A minibinder against a Corynebacterium phosphatase domain

The starting design was a helical minibinder of 90 residues. It sat with its first three helices against a helical face of the target, a phosphotyrosine protein phosphatase I domain-containing protein from Corynebacterium. All structures and binding outcomes here were computed, and none was measured.

Target sequence: MSEVLFVSSSNMGLSRVLEGLLRQAAPGLTVLSAGISIDDDDRGLDEDARRALCEVGARCDGDPHQLTPSLADSADVVIVVGKIDVSDYIAPDVETERWEYDDPADRGIYGYSRYAELRDFFTLRVNTLAERFAA

Starting binder sequence: SAVAIATVNQLAGFSDEQLSRVMKGVEDLDEVRVQFVGPKPEELTKEELEAFINLLSRMVKLPGLKEGIRKILEKRLAEVQSELARKEAQ

Predicted structure:
């Protein structure tokens, strides 16, 4: 069983959106996500991210998780979203990809609209990743 | 493949603005080939061919579409249009 790990900063938003999308596209794949700077008080999922997922029939249950070397080592591929520094958590021999993007926030677009743009922006990348692990 | 049909059905519900965002996210032309140049047209049902035609016709008209992407989609559109015409002639 192949495993994909998405990594972001807080694990309350974009990595959760991508986790939900990939799980929907590849139900037989183990899909997880984690953050490098989670807040111990954070629970669930950013409501705007949840709305963006719900709109396309996807979901991402559960709470944010802290990235650890053990979690990264267990993944077949780690997808680092954005320009965050993960070098303290991911060994050099771990298969890693970086998915960069132009952040809608730089154009003054926040909240649900930001997540909806990013969801759409990454749709083909997610579907192509799903195809790579299809049996 | 089943994934290519699933992607076509997924995107059929997207607005043209959403489709523009999807296409802006394409990093590699192979992503387009995997997702849209999947099953041979002869393997598709009439309903599946119609779904491809409806989506691809919208996508080739998107403003700002990269020329490499447009060429791939136009070729695929011609292929599925030709196969639908063949099936309707039977």
């Amino acid at each position: 069983m192949s495993e994909v790990l998405f990594v972001s900063s807080s694990n309350m938003g974009l990595s959760r959106v991508l986790e939900g999308l990939l799980r929907q596209a590849a139900p037989g794949l183990t899909v997880l996500s984690a953050g490098i700077s989670i807040d111990d008080d954070d629970r669930g999922l950013d409501e705007d991210a949840r709305r963006a997922l719900c709109e396309v029939g996807a979901r991402c249950d559960g709470d944010p998780h802290q990235l650890t070397p053990s979690l990264a080592d267990s993944a077949d591929v780690v997808i680092v979203v954005g320009k965050i520094d993960v070098s303290d958590y991911i060994a050099p021999d771990v298969e890693t990809e970086r998915w960069e993007y132009d952040d809608p926030a730089d154009r003054g677009i926040y909240g649900y609209s930001r997540y909806a743009e990013l969801r759409d922006f990454f749709t083909l990348r997610v579907n192509t990743l799903a195809e790579r692990f299809a049996a | 493949s089943a994934v290519a049909i699933a992607t076509v059905n997924q995107l059929a519900g997207f607005s043209d603005e959403q489709l523009s965002r999807v296409m802006k996210g394409v990093e590699d032309l192979d992503e387009v080939r995997v997702q849209f140049v999947g099953p041979k047209p002869e393997e598709l049902t009439k309903e599946e061919l119609e779904a491809f035609i409806n989506l691809l016709s919208r996508m080739v008209k998107l403003p700002g579409l990269k020329e490499g992407i447009r060429k791939i989609l136009e070729k695929r559109l011609a292929e599925v249009q030709s196969e639908l015409a063949r099936k309707e002639a039977q």

The binder's Val22, Met23 and Phe36 gathered around the target's Leu124. Its Arg21 formed a salt bridge with the target's Asp120, while its Glu27 and Glu31 paired with the target's Arg125. Each mutant carried replacements in the binder and was compared with its parent, the best design up to that point.

The first mutant changed glycine 68 to aspartate in helix 5, where the glycine had no steady contact with the target. It was predicted to bind more tightly and became the parent. Asp68 made no lasting contact either, so any benefit was probably indirect, perhaps a steadier helix once the flexible glycine was gone.

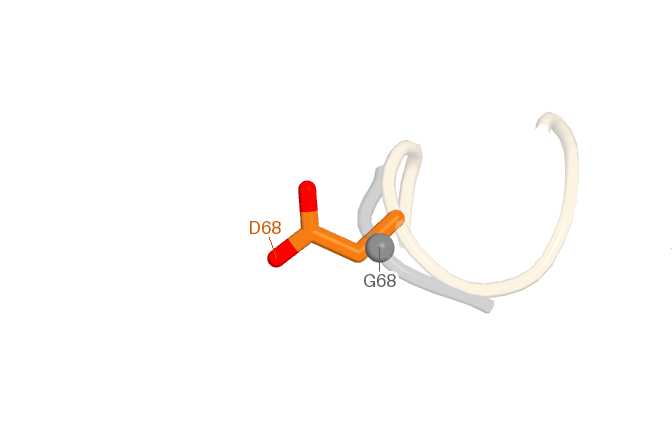
Glycine 68 to aspartate, with the old side chain gray and the new one orange; target residues, blue in these close-ups, are too distant to appear. These views use one predicted model apiece and draw its polar contacts as dashes; the text goes by what most predictions agree on, which may be fewer bonds.

Glutamate 43 to aspartate and leucine 44 to phenylalanine altered two loop residues that lay clear of the target. This mutant was superior by the score, and both replacements were carried forward. Neither new side chain engaged the target, leaving the gain unexplained by contacts.

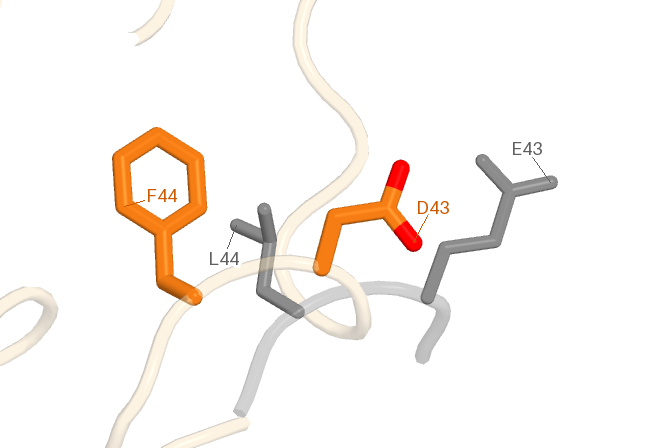
Glutamate 43 to aspartate and leucine 44 to phenylalanine, with no target residue near enough to draw.

In helix 1, valine 8 to alanine was paired with glutamine 10 to leucine. Val8 had no regular target contact, whereas Gln10 hydrogen-bonded to the target's Asn127. The mutant was predicted to bind far more weakly. Ala8 stayed off the interface, and Leu10 only grazed the target's Thr123 and Asn127. Either the lost hydrogen bond or poorer packing within the binder could have contributed.

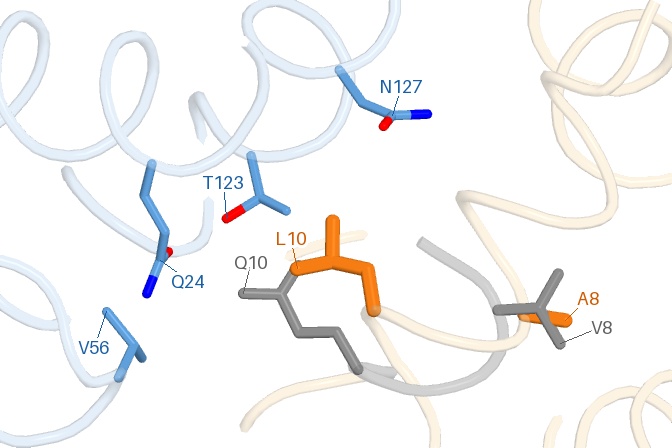
Glutamine 10 to leucine and valine 8 to alanine, with target Gln24, Val56, Thr123 and Asn127.

Next came phenylalanine 14 to lysine and methionine 23 to phenylalanine. In this parent, loop residue Phe14 brushed the target's Asp120, and Met23 in helix 2 held no steady contact. A much weaker binder was expected. Lys14 formed a salt bridge with Asp120 but approached the target's positive Arg119, while Phe23 rested on the target's Leu124. The binder's Ser1, Thr7 and Gln35 lost hydrogen bonds, suggesting a disturbed fit.

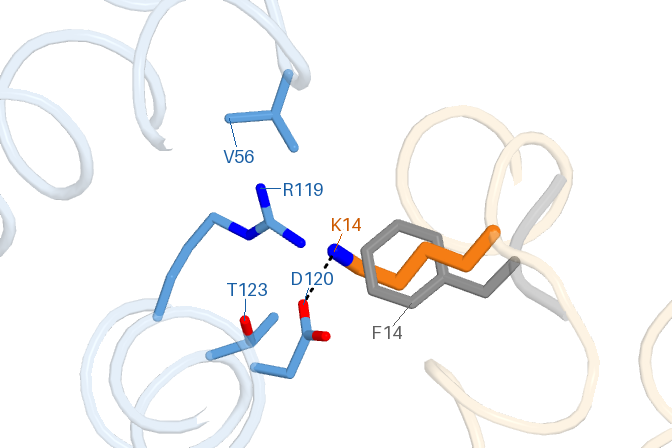
Phenylalanine 14 to lysine, with target Val56, Arg119, Asp120 and Thr123.

Leucine 11 to methionine was combined with glutamate 31 to lysine. Leu11 lightly touched the target's Thr123 and Leu124; Glu31, in helix 3, lay against the target's Arg125 and Thr128 and formed a salt bridge with the arginine. By the model, this mutant was far less likely to bind. Met11 just reached Leu124, and Lys31 kept the packing but put a positive charge beside Arg125, a plausible source of the loss.

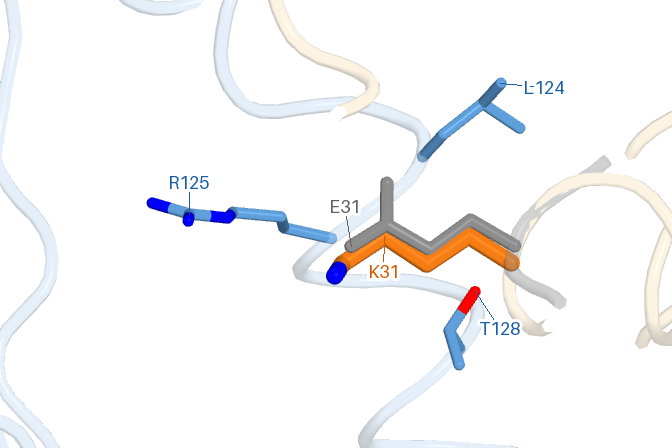
Glutamate 31 to lysine, with target Leu124, Arg125 and Thr128.

Another mutant changed arginine 21 to isoleucine and glutamine 35 to alanine. Arg21, in helix 2, lay against the target's Glu117 and Asp120, pairing with the latter's charge but also nearing the target's Arg119. Gln35, in helix 3, touched the target's Leu124 and hydrogen-bonded to its Thr128 and Asn127 backbone. The mutant was expected to be a stronger binder and became the parent. Ile21 packed against the target's Glu117, Asp120 and Phe121, while Ala35 made only faint contact. Reaching the aromatic ring and relieving repulsion may have outweighed the lost polar bonds, though neither replacement was tested alone.

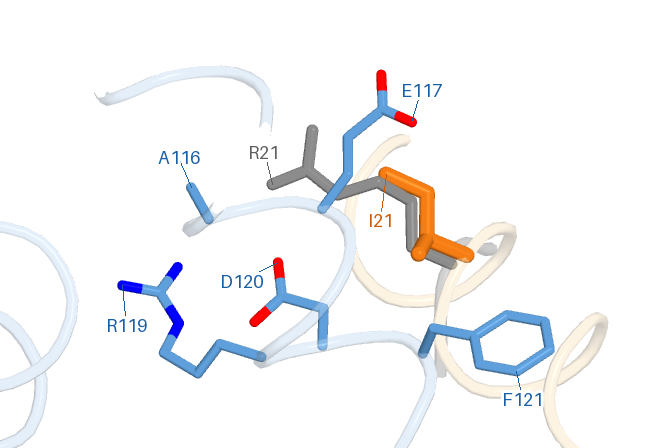
Arginine 21 to isoleucine, with target Glu117, Arg119, Asp120 and Phe121.

Alanine 4 to arginine and valine 34 to histidine both involved the target's Glu131, which hydrogen-bonded to the Ala4 backbone and packed against Val34. The mutant proved inferior by the score. Arg4 gained a salt bridge and His34 a hydrogen bond, both to Glu131, but the binder's Glu31 lost its hold on the target's Arg125. That exchange may have been a poor one.

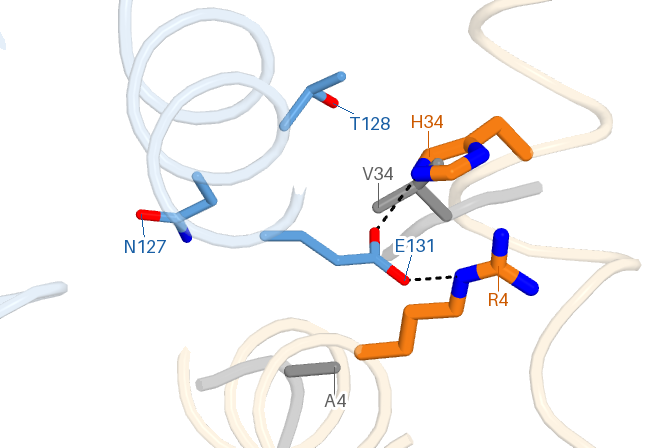
Valine 34 to histidine and alanine 4 to arginine, with target Asn127, Thr128 and Glu131.

Isoleucine 21 to arginine was tried with valine 22 to isoleucine. Ile21 covered the target's Glu117, Asp120 and Phe121, and Val22 met its Asp120 and Leu124. Predicted binding was much weaker. Arg21 recovered the Asp120 salt bridge but left Phe121 and again neared the target's Arg119, while Ile22 additionally reached the target's Thr123. Repulsion, crowding or both may have been responsible.

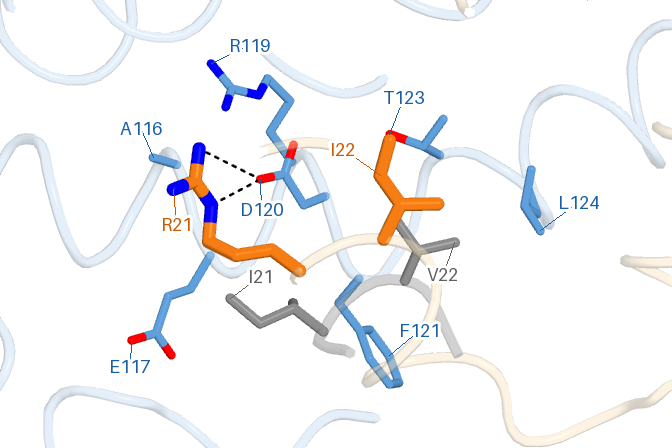
Isoleucine 21 to arginine and valine 22 to isoleucine, with target Arg119, Asp120, Phe121, Thr123 and Leu124.

Isoleucine 21 to threonine and glutamate 31 to phenylalanine altered the contact with the target's Glu117, Asp120 and Phe121 and the salt bridge to its Arg125, respectively. This mutant was expected to be a far weaker binder. Thr21 kept the same neighbors; Phe31 lay against the target's Arg125 and Thr128 but offered no opposite charge. The missing salt bridge was a likely contributor.

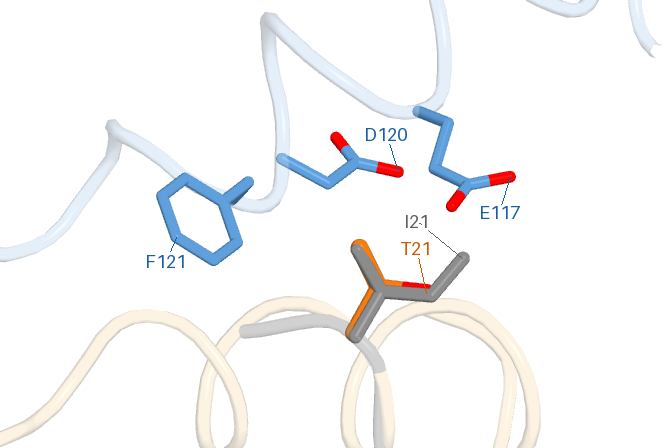
Isoleucine 21 to threonine, with target Glu117, Asp120 and Phe121.

Glutamate 27 to glutamine changed a loop residue that also formed a salt bridge with the target's Arg125. Predicted binding was about the same, and the parent stayed. Gln27 still rested against the arginine, so this charge seemed dispensable while the binder's Glu31 remained.

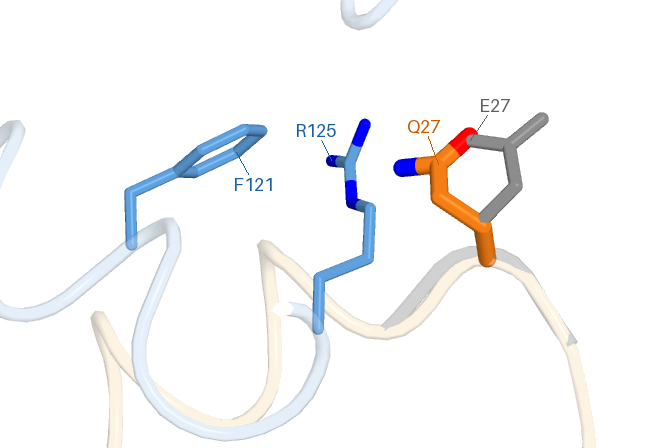
Glutamate 27 to glutamine, with target Phe121 and Arg125.

Isoleucine 21 to histidine was joined by phenylalanine 36 to tyrosine. Ile21 spanned the target's Glu117, Asp120 and Phe121, and Phe36, in helix 3, sat on its Leu124. The result was far inferior by the score. His21 retained only Glu117, while Tyr36 stayed on Leu124. Reduced packing or a hydroxyl in greasy surroundings could have accounted for the drop.

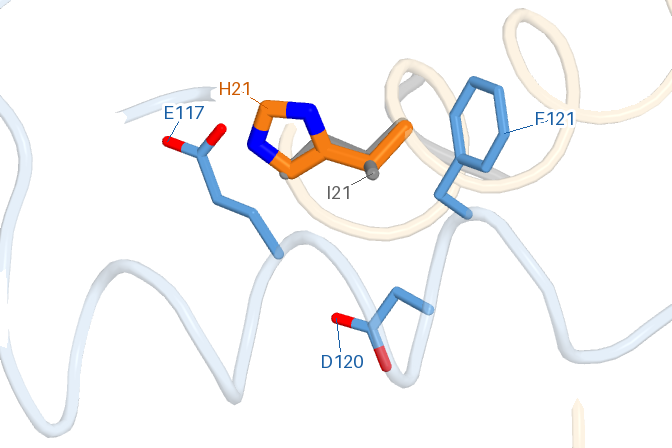
Isoleucine 21 to histidine, with target Glu117, Asp120 and Phe121.

Valine 22 to leucine and valine 34 to leucine enlarged two side chains, the first touching the target's Asp120 and Leu124, the second its Glu131. The mutant was predicted to bind more weakly. Leu22 traded Asp120 for the target's Thr123, and Leu34 left Glu131, only skimming the target's Thr128. One or both sites apparently suited the shorter valine better.

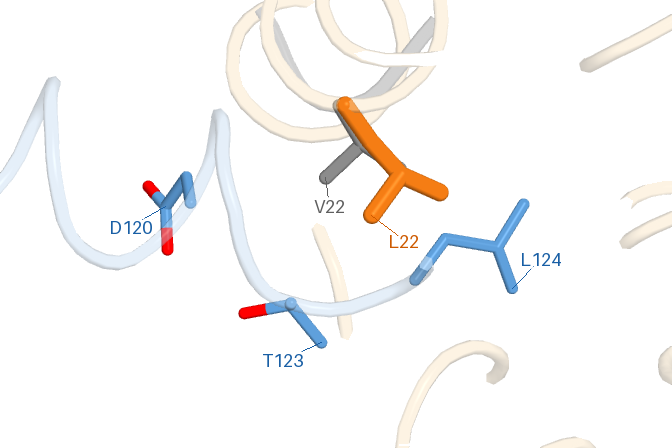
Valine 22 to leucine, with target Asp120, Thr123 and Leu124.

Glutamate 31 to lysine was then tested alone, again replacing a salt-bridge partner of the target's Arg125. The model made this mutant less likely to bind. Lys31 packed against the target's Arg125 and Thr128, but packing evidently could not substitute for the attraction between opposite charges.

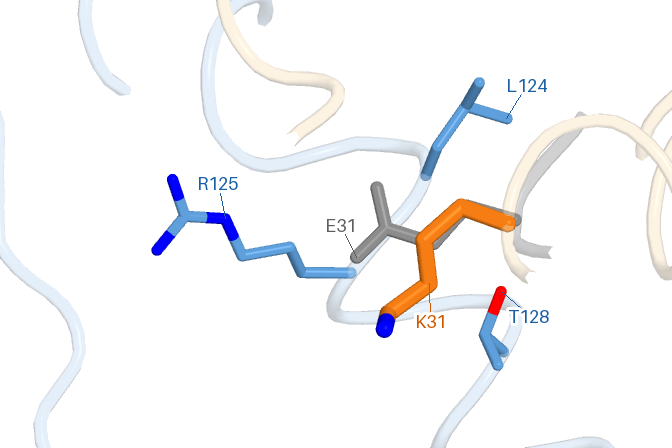
Glutamate 31 to lysine, with target Leu124, Arg125 and Thr128.

Lysine 24 to glycine accompanied phenylalanine 36 to tyrosine. Lys24, in helix 2, grazed the target's Phe121, and Phe36 rested on its Leu124. A far weaker binder was predicted. The model could not place it reliably, so no new contacts could be read. Glycine may have loosened the helix, although tyrosine 36 had now appeared in two large losses.

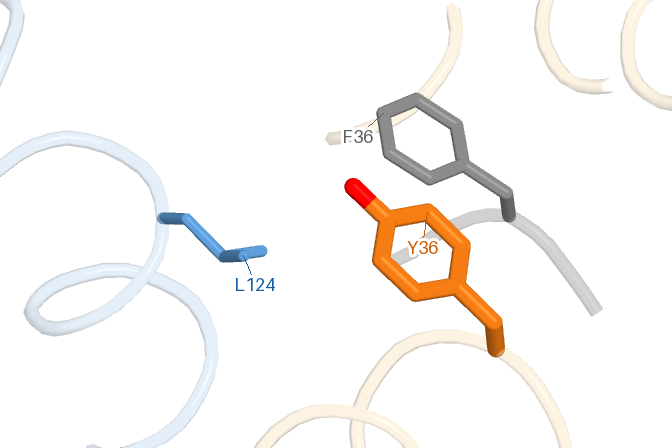
Phenylalanine 36 to tyrosine, with target Leu124.

In helix 3, leucine 29 to valine came with valine 34 to threonine. Leu29 had no persistent target contact, and Val34 leaned on the target's Glu131. The mutant was level with the parent by the score and was not kept. Val29 remained off the interface, while Thr34 preserved the Glu131 contact, probably because threonine shares valine's compact, branched shape.

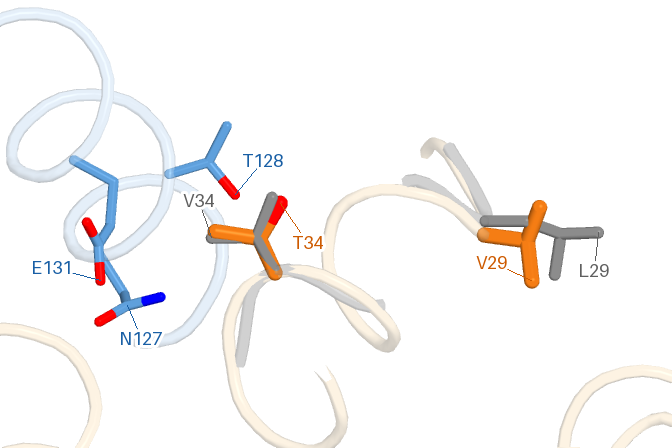
Valine 34 to threonine and leucine 29 to valine, with target Asn127, Thr128 and Glu131.

Glutamine 18 to asparagine and isoleucine 21 to histidine both fell in helix 2. Gln18 hydrogen-bonded to the target's Asp120, and Ile21 touched its Glu117, Asp120 and Phe121. Expected binding hardly changed, and the parent stood. Asn18 kept the hydrogen bond, and His21 held Glu117 and Asp120 without Phe121. Histidine was thus tolerable here, casting more suspicion on its earlier companion, Tyr36.

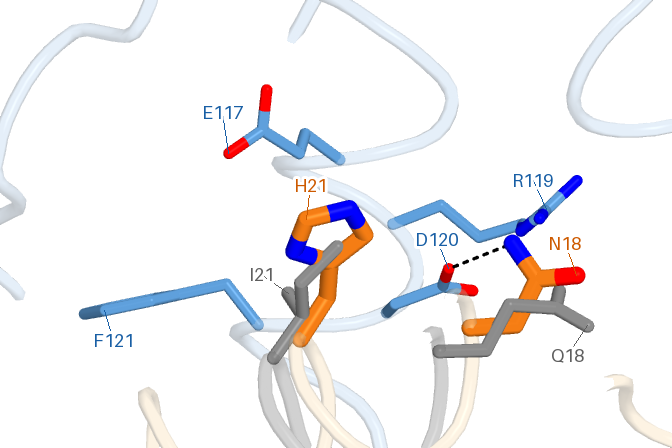
Isoleucine 21 to histidine and glutamine 18 to asparagine, with target Glu117, Arg119, Asp120 and Phe121.

Glutamate 31 to serine put a small, neutral residue in place of the acid paired with the target's Arg125. This mutant was expected to be a weaker binder. Ser31 scarcely reached the target's Thr128 and left Arg125 altogether. Since serine brought no repulsion, the glutamate itself appeared to be valuable.

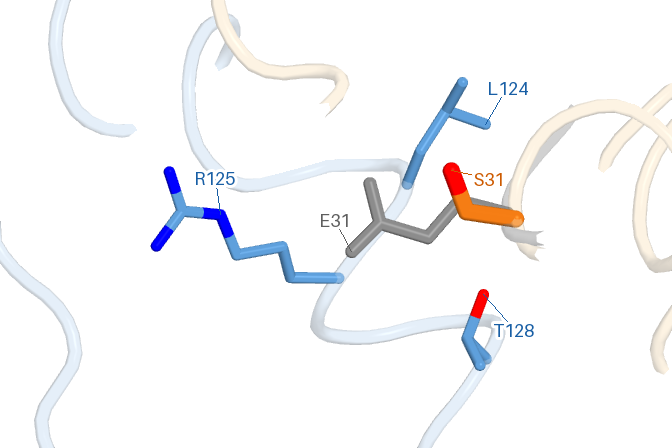
Glutamate 31 to serine, with target Leu124, Arg125 and Thr128.

Valine 3 to threonine changed a helix 1 residue lying against the target's Glu131. The mutant was about as likely to bind as the parent, by the model, and was set aside. Thr3 kept that contact and hydrogen-bonded to the backbone of the target's Ala25, a gain perhaps offset by the cost of shedding water.

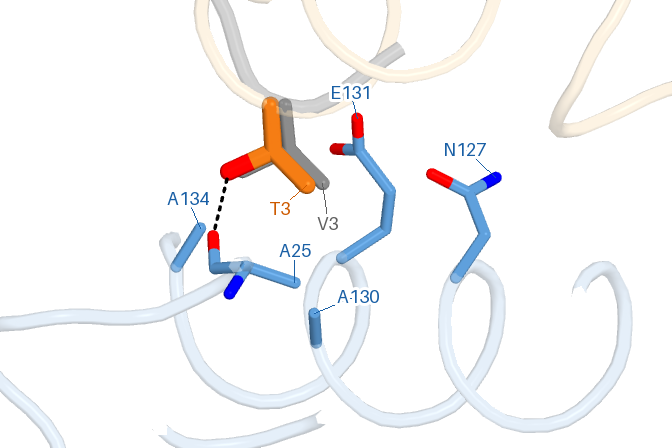
Valine 3 to threonine, with target Ala25, Asn127 and Glu131.

Glutamine 10 to leucine was paired with lysine 24 to arginine. Gln10 now lay against the target's Val56, and Lys24 brushed its Phe121. The mutant was predicted to bind about as tightly as the parent, which was retained. Leu10 stayed on Val56, while Arg24 formed a salt bridge with the target's Glu117 but neared its Arg107, effects that may have cancelled. Leucine 10 was therefore not always costly, and its earlier loss may have reflected Ala8 or the different parent.

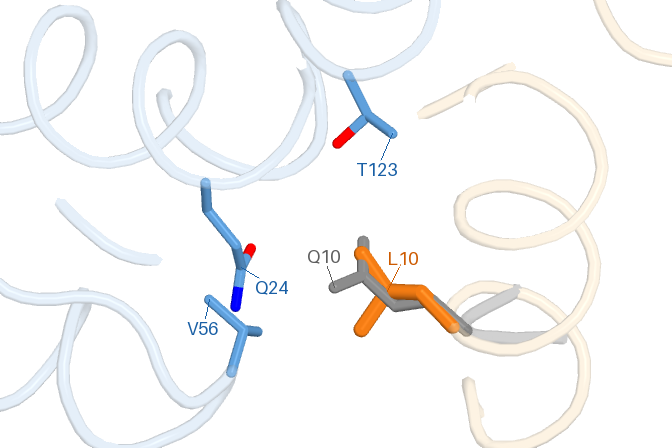
Glutamine 10 to leucine, with target Gln24, Val56 and Thr123.

The best design overall carried arginine 21 to isoleucine, glutamine 35 to alanine, glutamate 43 to aspartate, leucine 44 to phenylalanine and glycine 68 to aspartate. It was predicted to bind far more tightly than the start, with a confidently modelled interface.

Final binder sequence: SAVAIATVNQLAGFSDEQLSIVMKGVEDLDEVRVAFVGPKPEDFTKEELEAFINLLSRMVKLPGLKEDIRKILEKRLAEVQSELARKEAQ

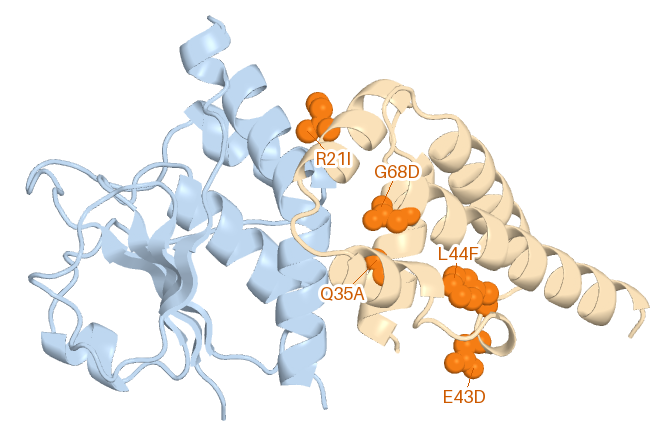
The final complex, with the target pale blue, the binder pale orange and the side chains that differ from the start as orange spheres.

The predictions favored a nonpolar center with polar contacts around it. The target's Leu124 was best covered by the binder's Val22 and Phe36, and its Phe121 by Ile21, although histidine was tolerated at 21 alongside Asn18. The clearest preference was for glutamate at binder position 31, facing the target's Arg125; the charge at 27 mattered less. An amide at 18 served the target's Asp120, Thr7 hydrogen-bonded to its Asn127, and compact valine or threonine at 3 and 34 suited its Glu131.

The predictions disfavored losing the acid at 31. Less certainly, because these replacements came in pairs, they argued against tyrosine at 36, larger side chains at 22 and 34, and positive residues at 14 or 21 near the target's Arg119. Adding a salt bridge or hydrogen bond did not reliably improve predicted binding, whereas some changes away from the interface did.